Mutating a nanobody against the flagellar protein FliK

The surface covered by this nanobody was made largely of loops, with a little adjoining strand, and was rich in small polar and nonpolar residues. It belonged to the flagellar hook-length control protein FliK from Bacillales, modelled from a sequence that may represent only one domain. All structures and binding effects here were computed, and experiments would be needed to confirm them.

Target sequence: MNGVTGATGLSGVTGATGLNGVTGATGLNGATGATGVNGVTGATGVNGVTGATGLNGVTGATGTSATSNSMYASNTSGATIVVLLGGTSVALPNNQILDGFTVDGSNTTFTVPVSGLYYVTYNLNTTASLLSNTRVLLNGSTQIPGSVLSPALAVTQFNNSFMVNLTAGNTLQLQFFGVVGTVVIVGGGATGAAFNIIRLS

Starting nanobody: EVQLVESGGGLVQAGGSLRLSCVASGITISNDPMAWYRQPPGNERDWVATIDGDTPNYADSVKGRFTVSRDNAKNTLYLQMNSLEPEDTATYYCWDPDSIIWGQGTLVTVSS

Predicted structure:
């Protein structure tokens, strides 16, 4: 069995149980770090000392499994992208972590599995300065408000972040748009593009 | 231990129907979002449908033909598939967003 000056010698609860979830916790900790389970208490069979109080915070909030159903994808191989009049989506074939998200065969279009509020970030790094806009398209055609970046001067780094409510089945694509021509993103193992979509609720 | 077990697949002629079941154990599926995915032979896994509470959402390719539902008393998720097409041939999986666990899947083959 058993967890912090503080957690009671830790019996009661059963630890495992605590409820809900205990998940969590566990206790804990998360240690440190978590909260419980029906089990116990800290500590017990032995006399508890006060232990151990737990300390610390649980703050834990560790919490964090609350961010399941999120994704990350990058392009670290580099690419030459021909940007067409209506924009061209960036392929993100590398390092994919797709917890419930799915991606199409060209690695440009990601499908949301669960409705919710999402925190989205992207960055793009080009080998030469480029005067272009970037955005995230919803469902192939609608640019997401707040996703648009329109630099006033040519730059090599394009970074943005925003929040958006999405519905299961929505798709997202990261694009260069607003110019016609060729763009080369960084490769060779370095990040030329990265796209994170993290579910908050 | 959490398990999701899919069943109900099989061989069916185009235009036919099948009903898939996914029985959950170790978790309760009421009110949480649950989803169906499919993996066509030789291809990536695709999202098919999600039900969140009483609200379903469907991939465009299956809207109007497939219906997702659940029976909380039996802890079971269903996918009713009508008007099946050869392109629906795939292994179908159910999925719980809160766990990372997938079942073994159930194969649906639609012959033309």
């Amino acid at each position: 069995m058993n967890g912090v000056t503080g957690a009671t010698g830790l019996s009661g609860v059963t630890g495992a149980t605590g409820l809900n979830g205990v998940t969590g916790a566990t206790g804990l900790n998360g240690a440190t770090g978590a909260t419980g389970v029906n089990g116990v208490t800290g500590a017990t069979g032995v006399n508890g000392v006060t232990g151990a109080t737990g300390l610390n915070g649980v703050t834990g909030a560790t919490g964090t499994s609350a961010t399941s159903n999120s994704m990350y994808a990058s392009n670290t191989s580099g690419a030459t992208i021909v940007v067409l009049l209506g924009g061209t989506s960036v392929a993100l074939p590398n390092n994919q972590i797709l917890d419930g998200f799915t991606v199409d065969g060209s690695n440009t279009t990601f499908t949301v599995p669960v409705s919710g509020l999402y925190y989205v970030t992207y960055n793009l790094n080009t080998t030469a300065s480029l005067l272009s806009n970037t955005r995230v398209l919803l469902n192939g055609s609608t640019q997401i408000p707040g996703s648009v970046l329109s630099p006033a001067l040519a730059v090599t780094q394009f970074n943005n972040s925003f929040m958006v409510n999405l519905t299961a089945g929505n798709t997202l694509q990261l694009q260069f748009f607003g110019v016609v021509g060729t763009v080369v993103i960084v490769g060779g193992g370095a990040t030329g593009a990265a796209f994170n979509i993290i579910r908050l609720s | 231990e959490v398990q999701l077990v899919e069943s109900g697949g099989g061989l069916v002629q185009a235009g036919g129907s099948l009903r898939l079941s996914c029985v959950a154990s170790g978790i309760t599926i009421s009110n949480d979002p649950m989803a169906w995915y499919r993996q066509p032979p030789g291809n990536e896994r695709d999202w098919v449908a999600t039900i969140d509470g009483d609200t379903p959402n469907y991939a465009d390719s299956v809207k109007g033909r497939f219906t997702v539902s659940r029976d909380n008393a039996k802890n079971t998720l269903y996918l009713q598939m009508n008007s099946l097409e050869p392109e629906d041939t795939a292994t179908y999986y159910c999925w719980d967003p809160d766990s990372i666990i997938w079942g073994q899947g159930t194969l649906v083959t639609v012959s033309s």

Residues are numbered sequentially along each chain, without an antibody numbering scheme. At the start, the binder's framework residue Tyr37 hydrogen-bonded to the backbone of target Gly100 and lay against Thr102, while binder Trp47 covered target Thr111, Ala168 and Gly169. Binder Thr50 hydrogen-bonded to the backbone of target Pro113, and binder Pro33 rested on target Val114. Each mutant was made from the best design so far and compared with it.

The first mutant changed proline 97 to arginine in CDR3, and of the two designs, the original was by far the better predicted binder. Pro97 had packed against target Val114 and made a backbone hydrogen bond to target Asn69. The mutant could not be placed reliably on FliK, but a long, charged side chain probably suited this spot less well than a compact ring that stiffens the loop.

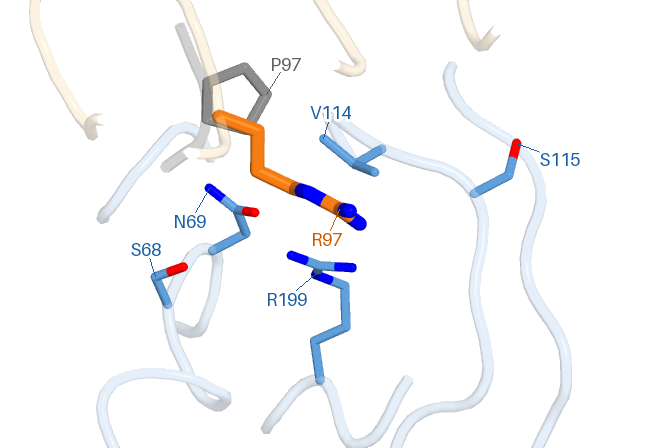
Proline 97 to arginine, overlaid on the earlier pose near target Asn69 and Val114, with the old side chain gray, the new one orange and target residues blue. The close-ups each come from a single predicted structure, whose polar contacts are dashed; some don't hold up in repeat predictions, and the text doesn't count them.

Changing aspartate 98 to lysine, also in CDR3, was predicted to bring a large loss of binding. Asp98 had only grazed target Ser68 and Arg199, and the mutant's position was uncertain. A positive charge near Arg199 may have been unwelcome in this design, though such faint contacts explained little.

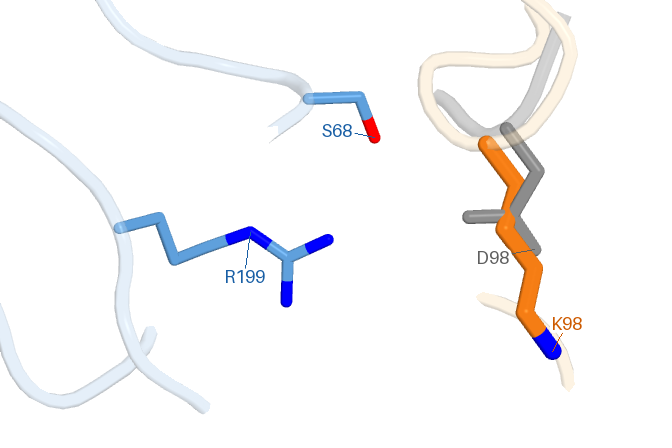
Aspartate 98 to lysine, overlaid on the earlier pose near target Ser68 and Arg199.

Following the mutation of tryptophan 95 to aspartate, the modelled complex was far less stable. This CDR3 tryptophan had spread across target Asp99, Gly100, Pro113 and Val114. No dependable binding mode emerged for the mutant, presumably because a small acid could not replace the broad ring.

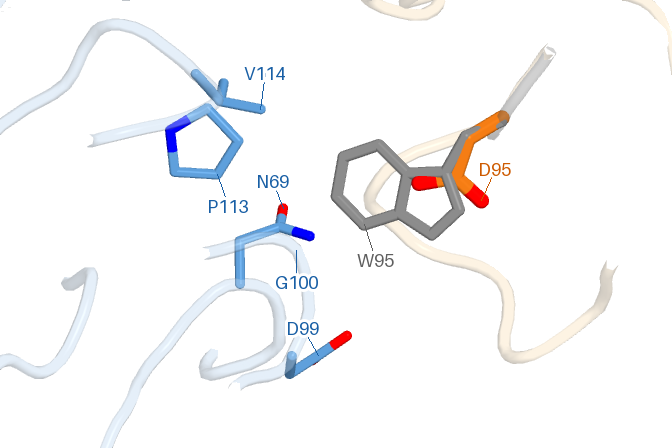
Tryptophan 95 to aspartate, overlaid on the earlier pose near target Asp99, Gly100, Pro113 and Val114.

Between the starting design and a mutant changing tryptophan 95 to isoleucine, the prediction strongly favored the starting design. Again the placement was uncertain. Isoleucine kept the position nonpolar, which suggested that tryptophan's size and flat shape mattered as well.

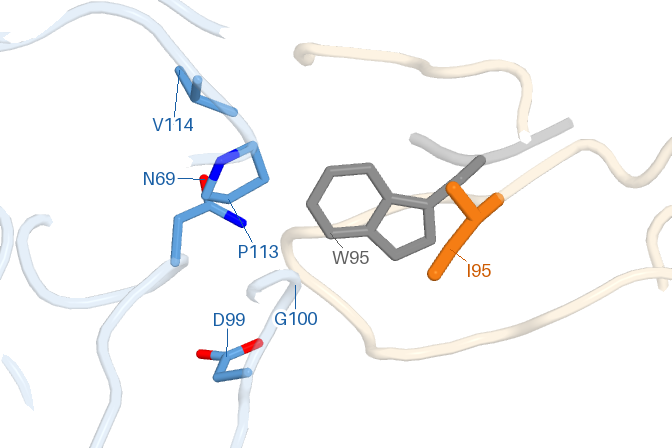
Tryptophan 95 to isoleucine, with target Asp99, Gly100, Pro113 and Val114.

Mutating asparagine 57 to phenylalanine in CDR2 gave an improvement in predicted binding. Asn57 had packed on target Ala168, whereas the ring reached Thr167 too, and binder Trp47 gained contact with target Pro113. The methyl groups of alanine and threonine offer a plausible seat for an aromatic face. This mutant became the best design so far.

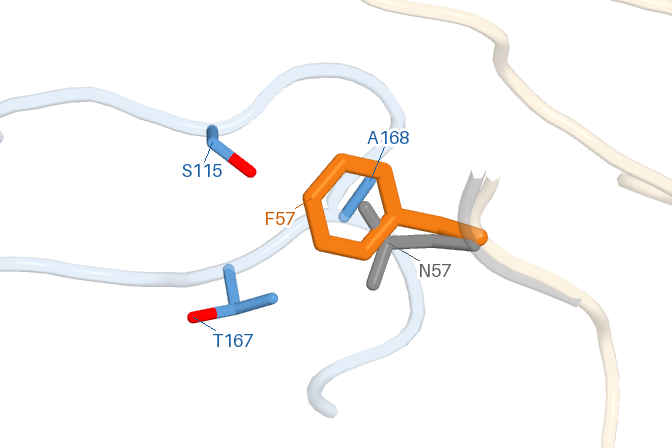
Asparagine 57 to phenylalanine, with target Thr167 and Ala168.

After a change of aspartate 52 to asparagine in CDR2, the computed complex was much less stable. Asp52 had only brushed target Ser115, and the mutant had no trustworthy pose. The two side chains are similar in size, so the lost charge may have mattered, but the contacts did not show how.

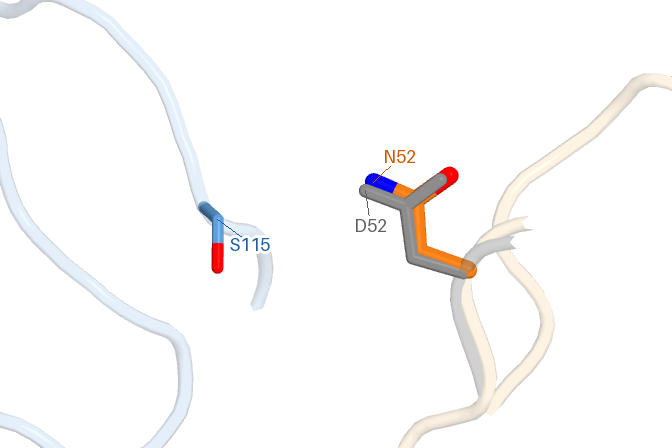
Aspartate 52 to asparagine, overlaid on the earlier pose near target Ser115.

When a mutant changing aspartate 52 to glutamate was set against the best design so far, the mutant was the better predicted binder. Glu52 packed against target Ser115 and hydrogen-bonded to both its backbone and its side chain. The extra methylene apparently brought the carboxylate within reach of partners that aspartate had hardly met. Glu52 was carried forward with Phe57.

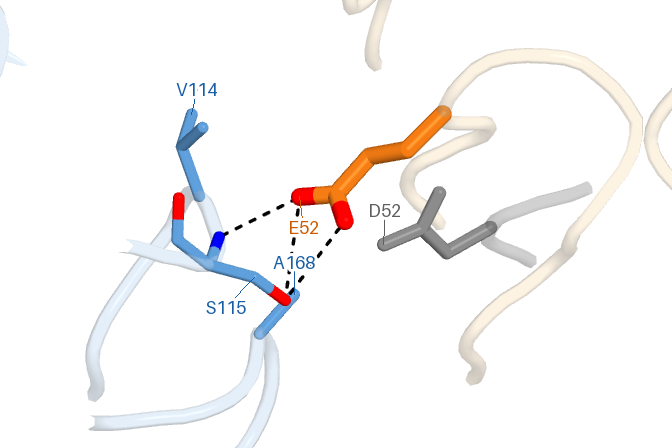
Aspartate 52 to glutamate, with target Val114, Ser115 and Ala168.

Changing serine 30 to aspartate in CDR1 left predicted binding about the same. Neither residue made lasting contact with FliK, so the added charge had no evident partner. Ser30 stayed.

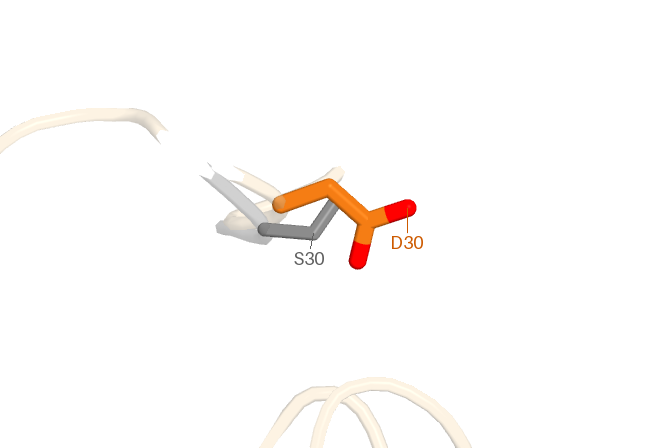
Serine 30 to aspartate, with the old binder overlaid on the new pose and no target residue close enough to draw.

Following the mutation of isoleucine 100 to glutamate in CDR3, the modelled complex was more stable. Ile100 had skimmed target Ser68 and Asp99, while Glu100 hydrogen-bonded to Ser68. It also put a negative charge near that of Asp99, a cost that the better match to this polar edge seemed to outweigh. Glu100 joined Glu52 and Phe57 in the best design so far.

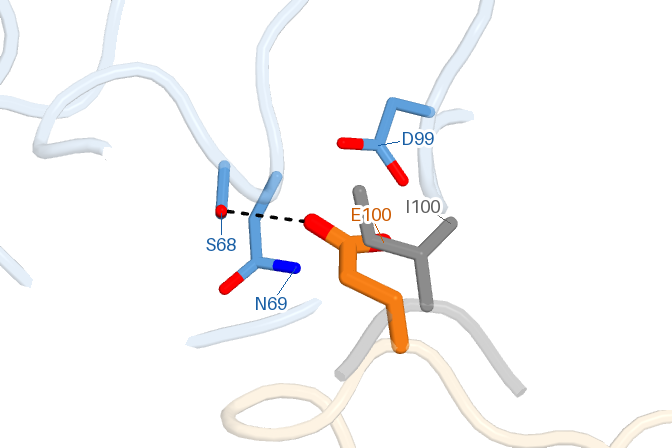
Isoleucine 100 to glutamate, with target Ser68, Asn69 and Asp99.

Comparing that design with a mutant changing proline 56 to isoleucine, the prediction favored neither. This CDR2 position had no persistent contact with the target in either form, so the new nonpolar surface probably went unused. Pro56 was retained.

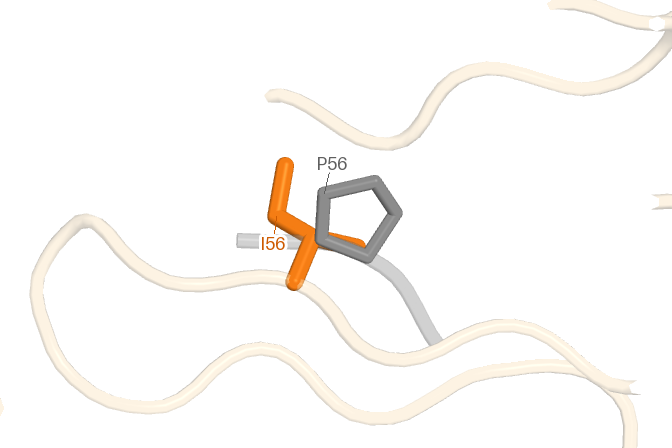
Proline 56 to isoleucine, with no target residue close enough to draw.

Mutating aspartate 98 to arginine brought no real change in computed binding. Asp98 now lay at the fringe of target Thr64 and Arg199, and arginine packed on Thr64 without evident benefit, so it was not kept. Its tolerance argued against a general ban on positive charge here, although lysine had been tried in an earlier design with a possibly more fragile interface.

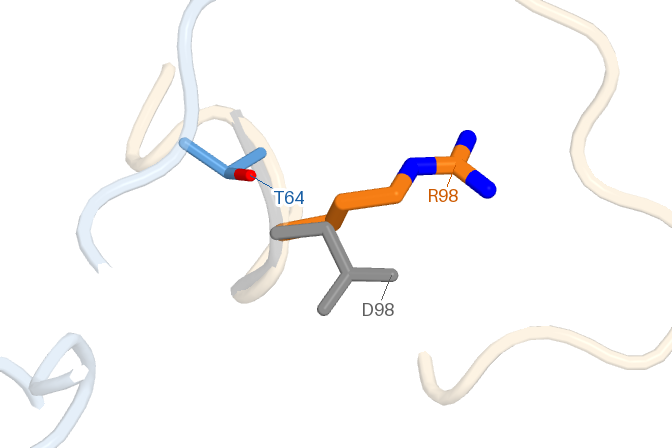
Aspartate 98 to arginine near target Thr64, with the old binder overlaid on the new pose.

After a change of aspartate 98 to serine, the modelled complex was about equally stable. Serine made no sustained contact with FliK, suggesting that the aspartate's faint contacts contributed little by this stage. Asp98 remained.

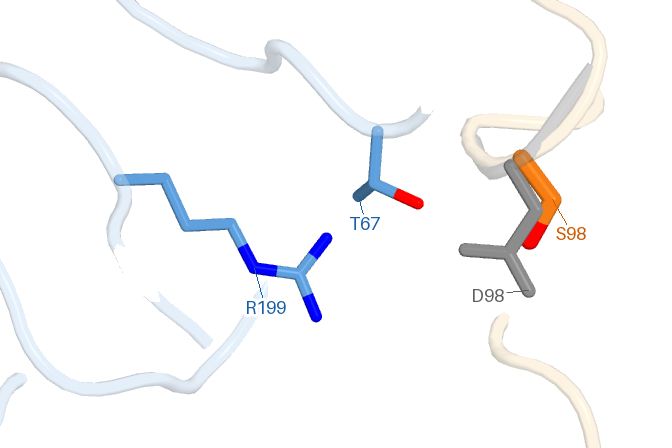
Aspartate 98 to serine, with target Thr67 and Arg199.

Of the best design so far and a mutant changing phenylalanine 57 to leucine, the former was the better predicted binder. Leucine packed on target Thr167 and Ala168, while phenylalanine in this design packed only on Ala168. The contacts therefore did not explain the loss, and they cast doubt on Thr167 as the source of the earlier gain. The ring's shape may have mattered more.

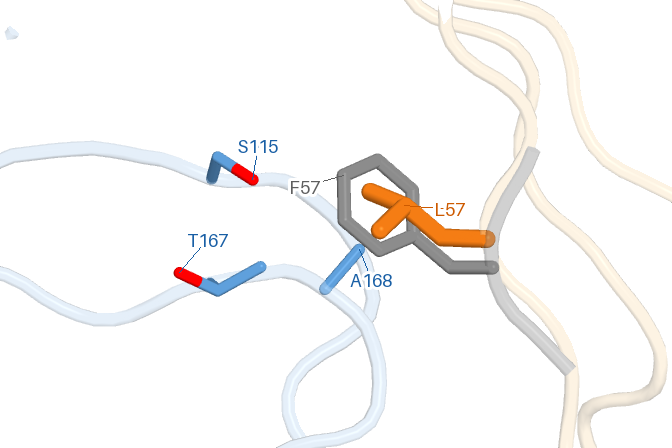
Phenylalanine 57 to leucine, with target Ser115, Thr167 and Ala168.

Changing tryptophan 95 to isoleucine, this time alongside Glu52, Phe57 and Glu100, caused a large loss of predicted binding. Trp95 had been lying against target Asn69, Gly100 and Pro113, but isoleucine kept no regular contact with FliK. Binder Glu100 also lost its hydrogen bond to target Ser68. The gains elsewhere apparently could not make up for the missing ring.

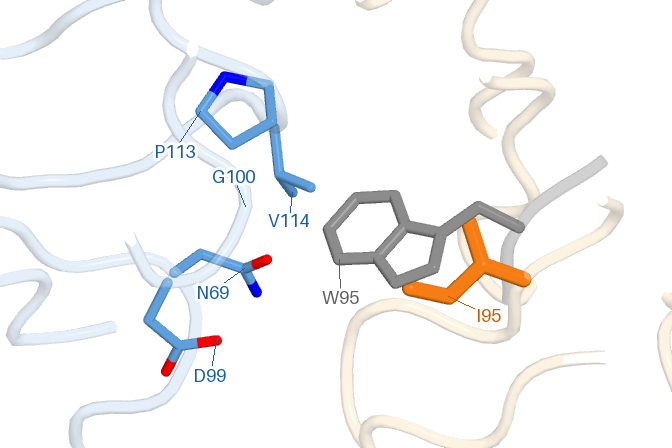
Tryptophan 95 to isoleucine in the later design, with target Asn69, Gly100 and Pro113.

Following the mutation of proline 97 to leucine, the computed complex was less stable. Leucine packed on target Val114 and Asn69 but lacked the backbone hydrogen bond to Asn69, and binder Trp95 lost contact with target Pro113. Together with the arginine result, this suggested that proline held CDR3 in a shape that served its neighbors too.

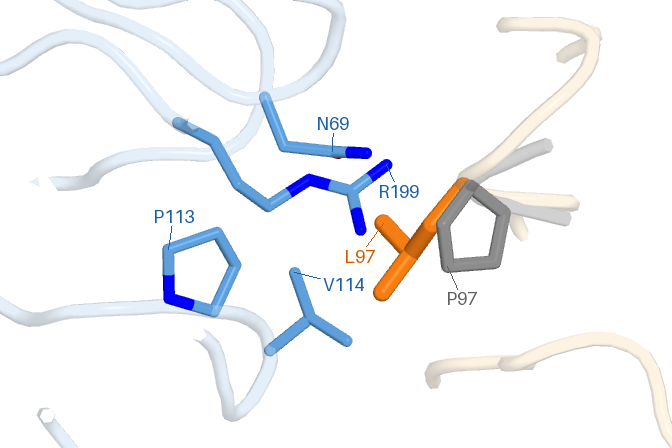
Proline 97 to leucine, with target Asn69, Pro113 and Val114.

Between the best design so far and a mutant changing glutamate 100 to aspartate, neither was the clearly better predicted binder. The shorter acid stayed near target Asp99 but lost the hydrogen bond to Ser68, and binder Pro97 lost its bond to target Asn69. These losses did not account for the even outcome, and they implied that the Ser68 bond alone had not explained glutamate's advantage over isoleucine. Glu100 was kept.

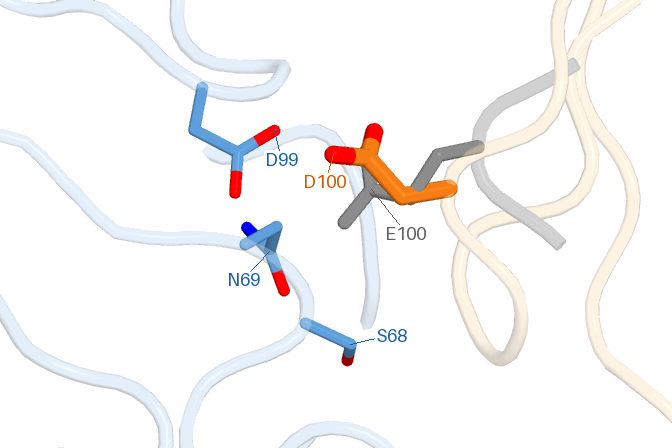
Glutamate 100 to aspartate, with target Ser68, Asn69 and Asp99.

The best design overall combined aspartate 52 to glutamate, asparagine 57 to phenylalanine and isoleucine 100 to glutamate. It was predicted to bind far better than the starting nanobody, with a confidently modelled interface.

Final nanobody: EVQLVESGGGLVQAGGSLRLSCVASGITISNDPMAWYRQPPGNERDWVATIEGDTPFYADSVKGRFTVSRDNAKNTLYLQMNSLEPEDTATYYCWDPDSEIWGQGTLVTVSS

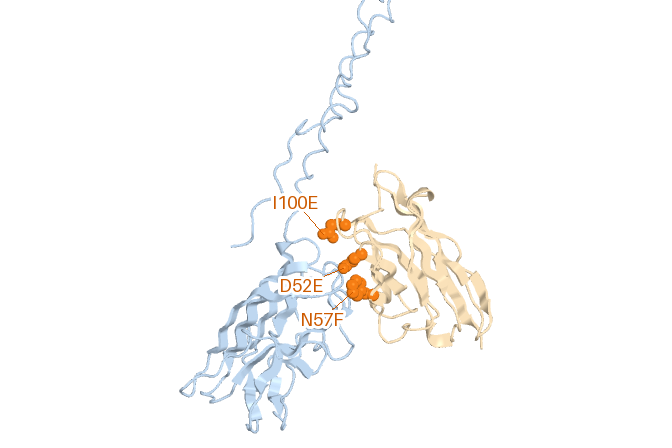
The final complex, with the target pale blue, the binder pale orange and the side chains that differ from the start shown as orange spheres.

Against this surface, the predictions favored a broad tryptophan at binder position 95, over target Gly100 and Pro113, and a rigid proline at 97, beside target Asn69 and Val114. They preferred an aromatic ring at binder position 57, on target Ala168, an acid long enough to reach target Ser115 at 52, and either acid at 100. Binder Pro33, Tyr37, Trp47 and Thr50 supplied the rest of the interface but were never varied, while changes at 30, 56 and 98 offered no gain. The predictions argued against shrinking Trp95, replacing Pro97, putting asparagine at 52 or leucine at 57 and, at least in the starting design, putting lysine at 98.